A nanobody against a helical surface of the AbiEi antitoxin

The binder covered a largely helical patch of the target, where leucines lay among charged and polar side chains. The target was a bacterial transcriptional regulator, the AbiEi antitoxin of a type IV toxin-antitoxin system.

Target sequence: MKQLQETGRLKKLSRGLYYVPRQSAYGALPPDDRKLVAAFLRDDNFLLLSPASYNTLELGGTQLYNRTVVYNHKRHGRFTFGNRTFDFRMKPRFPRRLSHEFLIVDLLNNLDELAEEHEDLLRNAQLKAPTLDRRKLMQAASNFGTVATKQLVKKWLDV

Starting nanobody, numbered sequentially along the chain: QVQLVESGGGLVQAGGSLRLSCAASGSISDILLQGWYRQAPGKQRELVATIILGNSIYYADSVKGRFTISRDNAKNTVYLQMNSLKPEDTAVYYCRHLLLEGKPLNAYWGQGTQVTVSS

The predicted pose of the binder on its target:
């Protein structure tokens, strides 16, 4: 381990976390975020939400989070690996993969974390909700929404 | 129609406290957002604090730790407790409600209440 680290064949990201850098014409390449998180948690059961994930909703905000969020069952807190910072959030439940339906529900659950004007975001989310799959959106709200988020989604979908 | 009436503003010395109230009346449906905005002379109106979906609370960085928003559902009233007031808190404070109804969502402002913090 230490000998390989000193020769540059194995790079340390944090205590107990290592990867083998790939080489390119421009130097070593950084590891895949999913691989880093899986190695840190020693667990494949997590959900990765990048800042770009919420931008796919096209709600008019530039960036709803400024960090990559990791829903998981093992760690809570902010951790930095190399030049990348991750916000680990320990949650009892989260979906296996992202969807626009889940992202709407997650946005509504976490409105207090937004730095932007909330009213325009809420209006745009109201307009977005009926363009999504109704059944999937109701299911996401039921499985992952707070009480208030469930009520809001039902109201926006006229149920 | 919803009407919002603010009260509790006034003149206070720096370091002092004030409690603003916003009473809502009229045809009130389920409320999505209740909050306080302020506007100082020559500046744009800015968000101070909100309660969203009845339980998510946001504070602007400039007031965090000094101001507390709360509500009394039985009185249809939202409060802003302002402690450790500074001259830069001088502004007209406006109550804001956003309802769950409407496309776009129905929104209401109060008339505003003046807060003046002397140095």
């Amino acid at each position: 381990m230490k000998q390989l680290q000193e020769t540059g064949r194995l790079k340390k990201l944090s205590r107990g976390l290592y990867y083998v850098p790939r080489q390119s014409a421009y130097g070593a390449l950084p590891p895949d975020d999913r691989k880093l998180v899986a190695a840190f948690l020693r667990d494949d059961n997590f959900l990765l939400l990048s800042p770009a994930s919420y931008n796919t909703l096209e709600l008019g905000g530039t960036q709803l989070y400024n960090r990559t969020v990791v829903y998981n069952h093992k760690r809570h807190g902010r951790f930095t690996f190399g030049n990348r910072t991750f916000d680990f959030r320990m949650k009892p439940r989260f979906p296996r993969r992202l969807s626009h339906e889940f992202l709407i529900v997650d946005l509504l659950n976490n409105l207090d974390e937004l730095a932007e004007e909330h009213e325009d975001l809420l209006r745009n989310a109201q307009l977005k909700a009926p363009t999504l799959d109704r059944r999937k959106l109701m299911q996401a709200a039921s499985n992952f929404g707070t009480v208030a988020t469930k009520q809001l989604v039902k109201k926006w979908l006229d149920v | 129609q919803v009407q919002l009436v603010e009260s509790g503003g006034g003149l206070v010395q720096a370091g002092g406290s004030l409690r603003l109230s916003c009473a809502a009346s009229g045809s009130i449906s389920d409320i999505l957002l209740q909050g306080w905005y302020r506007q100082a002379p020559g500046k744009q109106r800015e968000l101070v604090a909100t309660i969203i979906l009845g339980n998510s609370i946001y504070y602007a960085d400039s007031v965090k730790g000094r101001f507390t928003i709360s509500r009394d559902n039985a009185k249809n009233t939202v409060y802003l407790q302002m402690n450790s007031l500074k001259p830069e808190d001088t502004a007209v404070y406006y109550c804001r409600h956003l309802l769950l109804e409407g496309k776009p969502l129905n929104a209401y402002w109060g008339q505003g209440t003046q807060v003046t913090v002397s140095s």

All structures and binding effects described here were computed rather than measured. Each variant was made from the incumbent, the best design up to that point, and compared with it.

L33Y, L53I and I57V together likely made the binder much looser. Its Leu53 in CDR2 had rested against the target's Ala148 and Leu152, while Leu33 and Ile57 made only glancing contact. The variant could not be placed reliably, perhaps because a bulky tyrosine or the reshaped side chain at 53 fitted poorly.

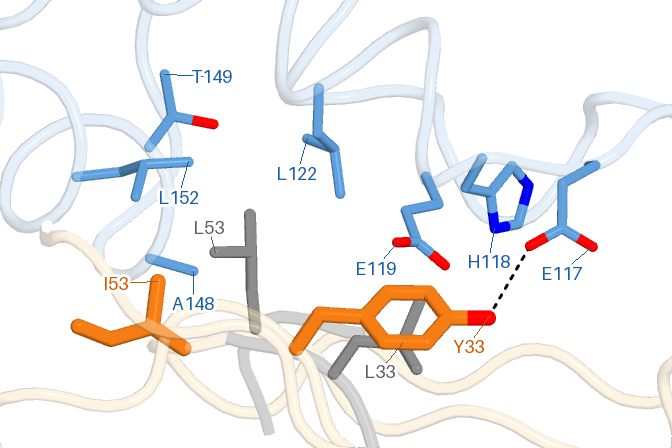
L53I and L33Y near the target's His118, Glu119, Leu122, Ala148 and Leu152, with old side chains gray, new ones orange and target residues blue. These views use one predicted model apiece and draw its polar contacts as dashes; the text counts only contacts that most of the models share.

For L32I, S56F and I57R, the predicted call was worse. The binder's Leu32 in CDR1 had made hydrophobic contact with the target's Leu122 and Leu152, and Ser56 and Ile57 had grazed its Asp112. No dependable binding mode emerged, so the cause remained unassigned.

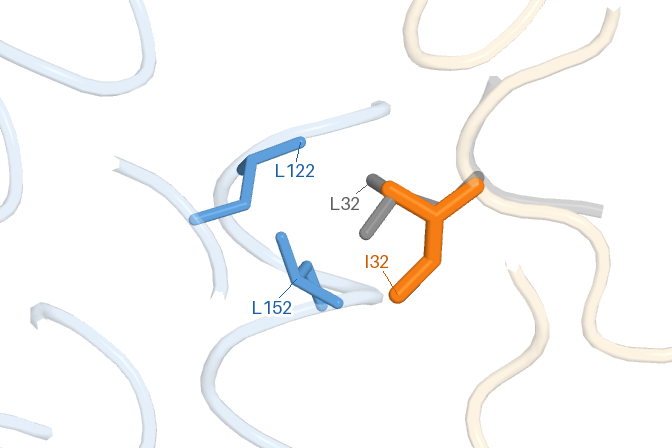
L32I beside the target's Leu122 and Leu152.

The sequence containing L105Q was predicted to bind more tightly and became the incumbent. In CDR3, Leu105 had lain against the target's Arg123 and Gln126, whereas the glutamine held no steady contact. Elsewhere, the binder's Leu33 settled onto the target's His118 and Glu119, while contacts with Ala148, Leu152 and Gln126 were lost. These exchanges did not clearly explain the gain, although an amide plausibly suited the polar surroundings better.

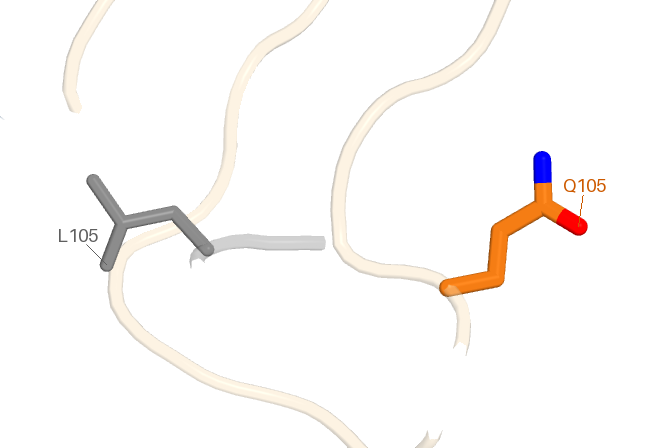
L105Q, with the old binder laid onto the new pose and no target residue near enough to draw.

I52E, N55S and R96H were computed to be strongly unfavorable. The binder's Ile52 had nestled against the target's Leu111, Asp112 and His118, Asn55 had skimmed Ala148, and Arg96 had formed a salt bridge with Glu119. The pose became uncertain. A carboxylate near Asp112 and a mostly neutral histidine facing Glu119 were both plausible liabilities.

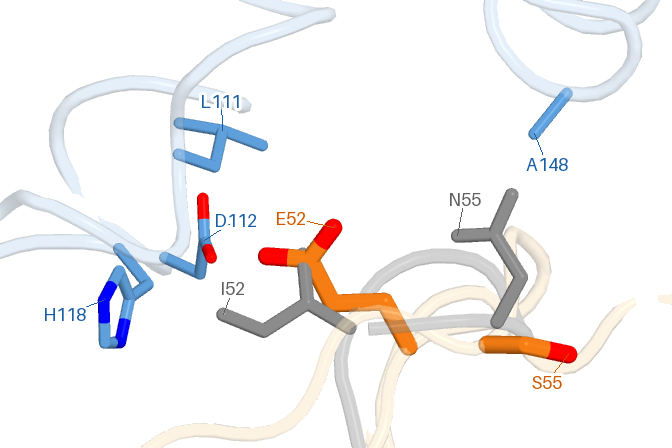
I52E and N55S laid onto the earlier pose, near the target's Leu111, Asp112, His118 and Ala148.

Carrying L33I, T50N and N55Q, the binder was predicted to be stronger, and all three edits went forward. Ile33 kept the leucine's contacts with the target's His118, Glu119 and Leu122. In CDR2, Asn50 hydrogen-bonded to His118, which threonine had only brushed. The longer Gln55 lay against the target's Ala148 and reached Thr146 and the Leu108 backbone with hydrogen bonds. The new bonds offered a likely explanation, though no edit was tested alone.

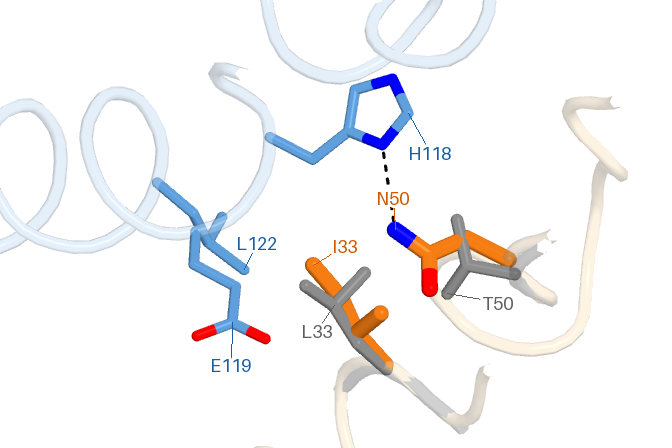
L33I and T50N beside the target's His118, Glu119 and Leu122.

The predicted outcome of Y58D and A107D was a large loss, with no trustworthy pose. The binder's Tyr58 had leaned on the target's His118, and Ala107 had lain at the edge of Glu119. Removing the ring and bringing negative charge to an acidic stretch could each have contributed.

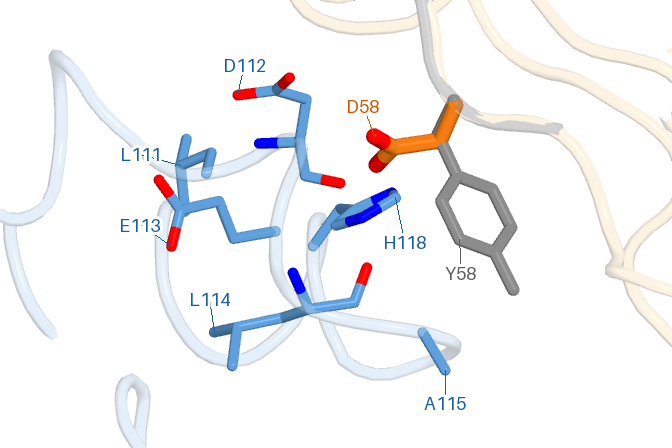
Y58D laid onto the earlier pose, near the target's Asp112, Leu114, Ala115 and His118.

N50R, I52L and R96S likely loosened binding greatly. They replaced the hydrogen-bond partner of the target's His118, reshaped the side chain against its Leu111 and removed the salt bridge to its Glu119. With no convincing complex, these effects could not be separated.

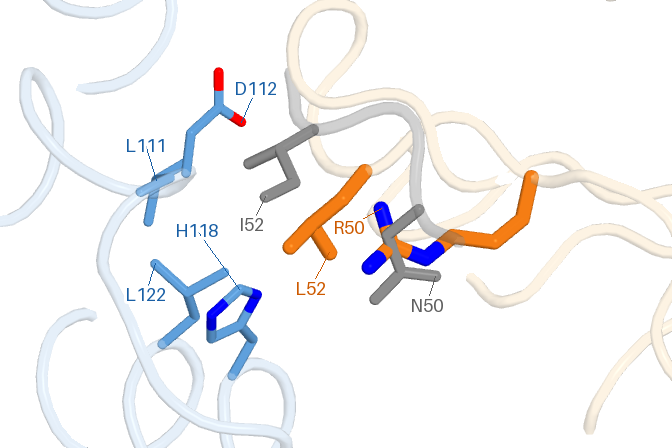
I52L and N50R near the target's Leu111, Asp112, His118 and Leu122.

For L98I alone, the predicted call was far worse. The binder's Leu98 in CDR3 had lain against the target's Glu119, and with isoleucine no secure placement was found. Since the two side chains are isomers, shape probably mattered, with branching next to the backbone disturbing the fit or the loop.

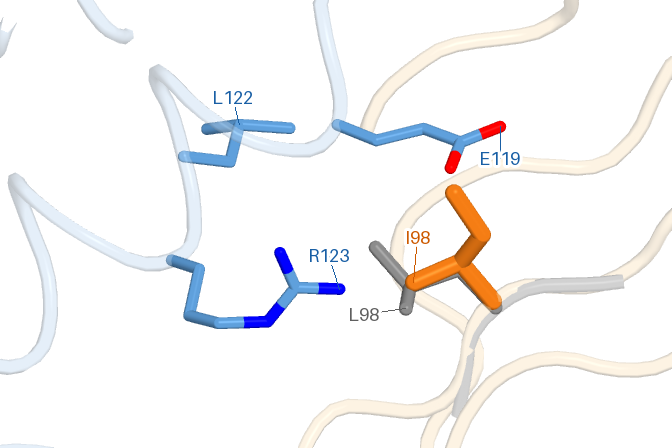
L98I beside the target's Glu119, Leu122 and Arg123.

The sequence containing I52W and L98H was predicted to bind far more loosely, and its position on the target was unresolved. Tryptophan may have been too large for Ile52's place against the target's Leu111 and His118, while histidine removed the leucine contact with Glu119.

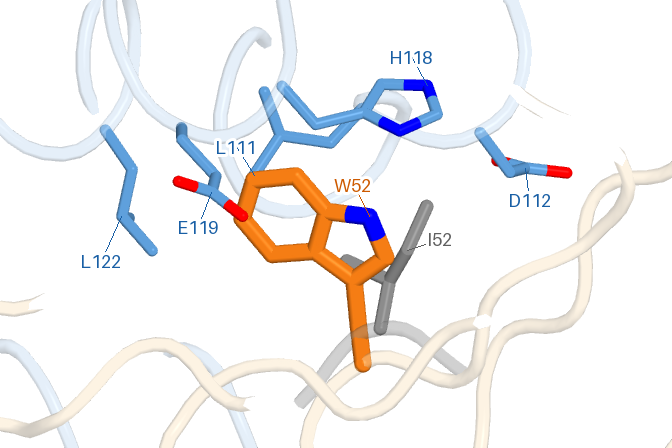
I52W laid onto the earlier pose, among the target's Leu111, Asp112, His118, Glu119 and Leu122.

I52T, Y58F and L98Y were modelled as highly unfavorable, again without a reliable pose. The first two altered side chains lying on the target's His118, making one smaller and more polar and stripping the other of its hydroxyl. The third replaced the leucine at the target's Glu119 with a large ring. Any of them could have been responsible.

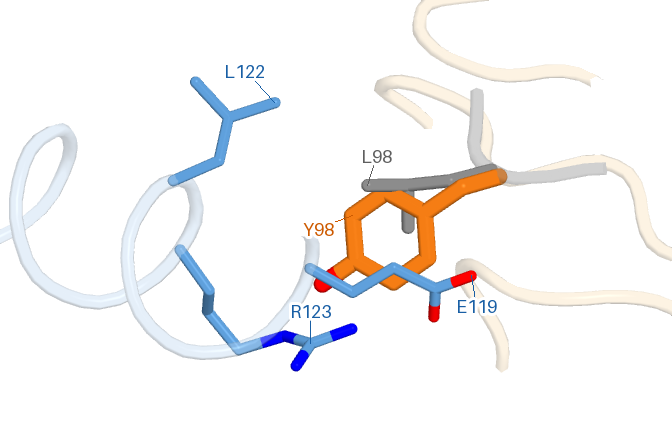
L98Y laid onto the earlier pose, near the target's Glu119, Leu122 and Arg123.

Carrying I31V, the binder was predicted to be about as strong as the incumbent, which stayed in place. Neither side chain at this CDR1 position steadily touched the target, which probably explained the tolerance. The binder's Gln55 gained some packing against the target's Thr146, without evident benefit.

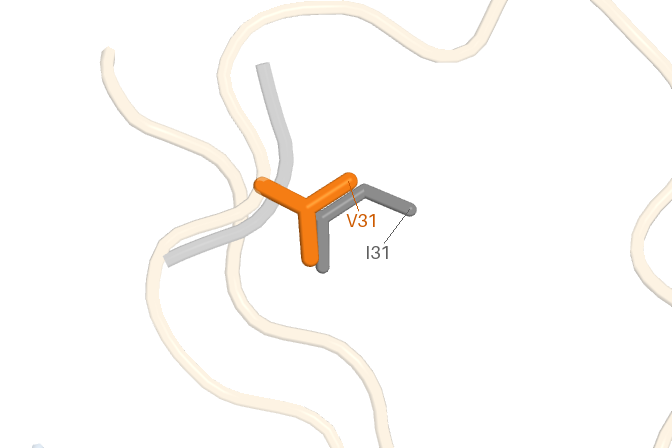
I31V, with no target residue near enough to draw.

The computed outcome of L32F, Y58H and L100Y was a severe loss. The original side chains had contacted the target's Leu122, His118 and Lys155, respectively. The variant found no convincing placement, possibly because rings crowded the two leucine sites or histidine could not stand in for tyrosine.

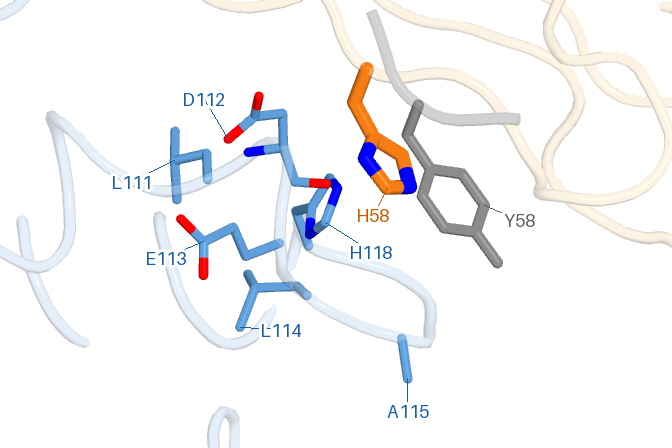
Y58H near the target's Asp112, Leu114, Ala115 and His118.

I57V, R96F and N106Q likely made a much looser binder, whose pose was uncertain. Ile57 and Asn106 had been only marginally in contact with the target's Asp112 and Arg123. Suspicion therefore fell on position 96, where phenylalanine could not pair with the target's Glu119.

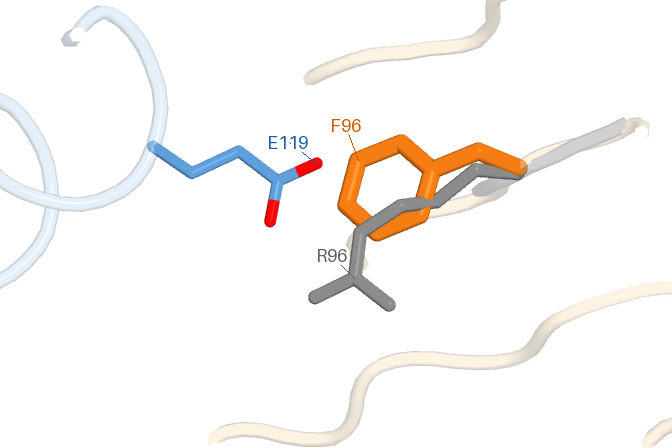
R96F laid onto the earlier pose, beside the target's Glu119.

For N50T, Q55S and L98F, the predicted call was worse, although a pose survived. Thr50 and Ser55 only grazed the target, giving up the hydrogen bonds to its His118, Thr146 and Leu108 backbone. Phe98 spread across the target's Glu119, Leu122 and Arg123, and the binder's Leu32 and Leu53 gained hydrophobic contacts. The extra packing apparently did not offset the lost bonds, though the phenylalanine's own effect remained unknown.

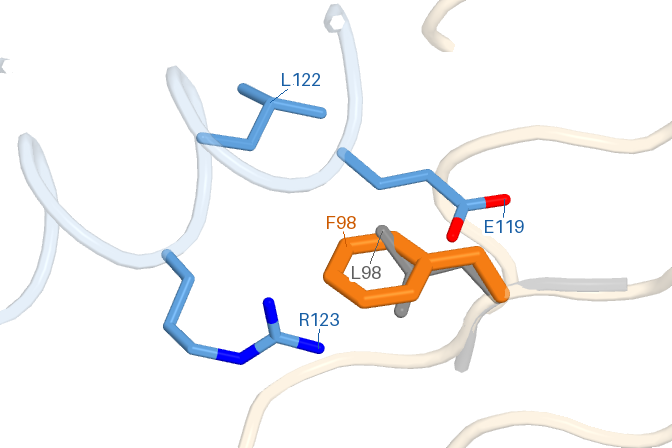
L98F beside the target's Glu119, Leu122 and Arg123.

The sequence containing I31V and P104E was predicted to bind more tightly and became the incumbent. Neither position held a steady target contact before or after. However, the neighboring Lys103 gained a hydrogen bond from its backbone to the target's Gln126 and another to the Trp156 backbone, while the binder's Leu32 shifted from Leu122 to Leu152. Because I31V alone had been neutral, the gain pointed to P104E or the combination, perhaps because removing proline let CDR3 rearrange.

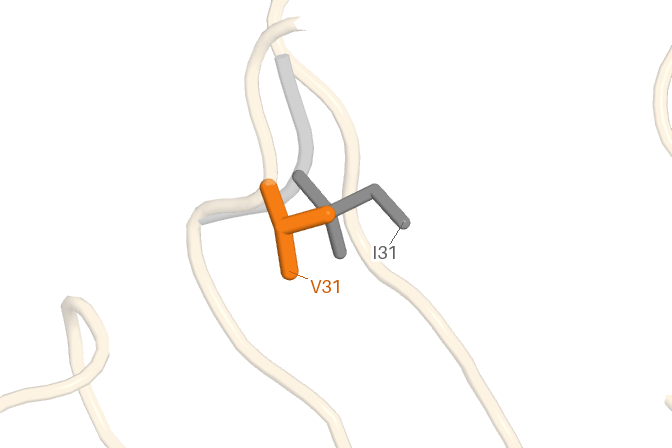
I31V, shown with no target residue in drawing range.

I33V and R96E were computed to be very unfavorable, leaving no credible pose. Valine shortened the side chain lying across the target's His118, Glu119 and Leu122. Glutamate put a like charge in place of the arginine paired with Glu119, making repulsion a likely contributor.

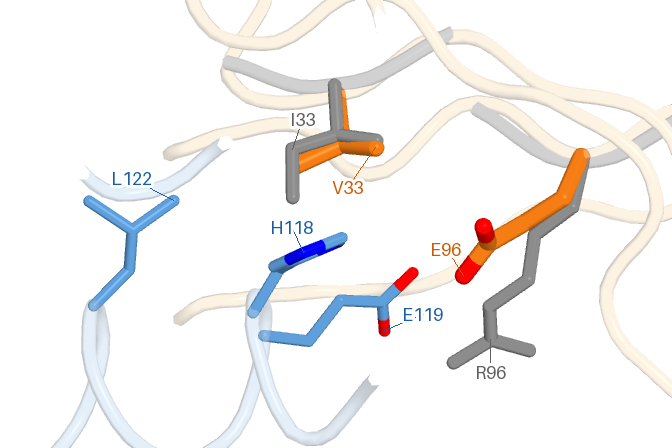
I33V and R96E laid onto the earlier pose, near the target's His118, Glu119 and Leu122.

Carrying Q34E, the binder was predicted to be essentially no different, and the edit was not kept. Neither side chain at this CDR1 position engaged the target steadily, so the added charge apparently mattered little.

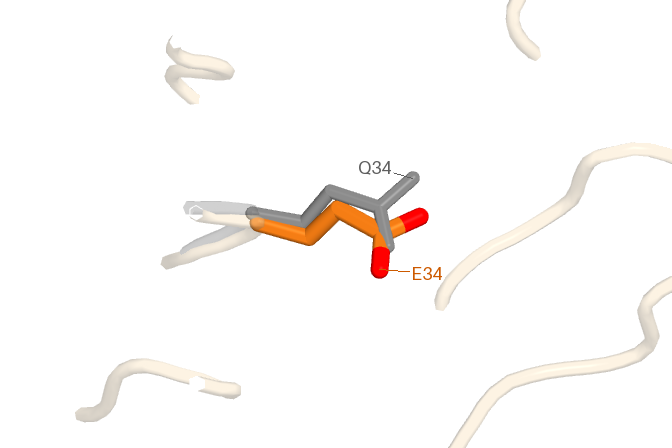
Q34E, with no target residue near enough to draw.

The best design combined I31V, L33I, T50N, N55Q, P104E and L105Q. It was predicted to bind far better than the start, with a confidently modelled interface.

Final sequence: QVQLVESGGGLVQAGGSLRLSCAASGSISDVLIQGWYRQAPGKQRELVANIILGQSIYYADSVKGRFTISRDNAKNTVYLQMNSLKPEDTAVYYCRHLLLEGKEQNAYWGQGTQVTVSS

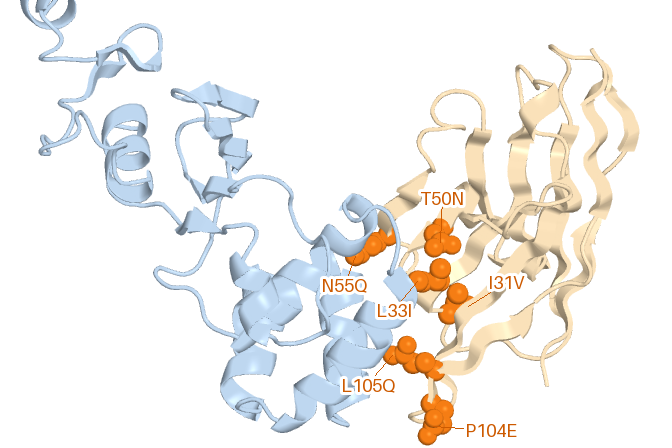
The final complex, with the target pale blue, the binder pale orange and side chains that differ from the start as orange spheres.

The predictions favored a binder that surrounded the target's His118 and Glu119, with Ile33, Ile52, Tyr58 and Leu98 supplying packing, Asn50 a hydrogen bond to the histidine and Arg96 a positive charge for the glutamate. The binder's Leu32 and Leu53 covered the target's Leu152, and Asp30 and Leu100 met its Lys155. Polar side chains suited the margins. Gln55 reached the target's Thr146 and Leu108 backbone, and in the final model Lys103 paired with Asp158 while Gln105 hydrogen-bonded to Gln126 and the Leu122 backbone.

The predictions argued against isoleucine at binder position 98 and, less directly, against acidic residues facing the target's Asp112 or Glu119. They also favored keeping Ile52, Tyr58 and Arg96, since every variant replacing one fared far worse, although always alongside other edits. Conservative changes were tolerated at positions 31 and 34, which made no steady contact with the target.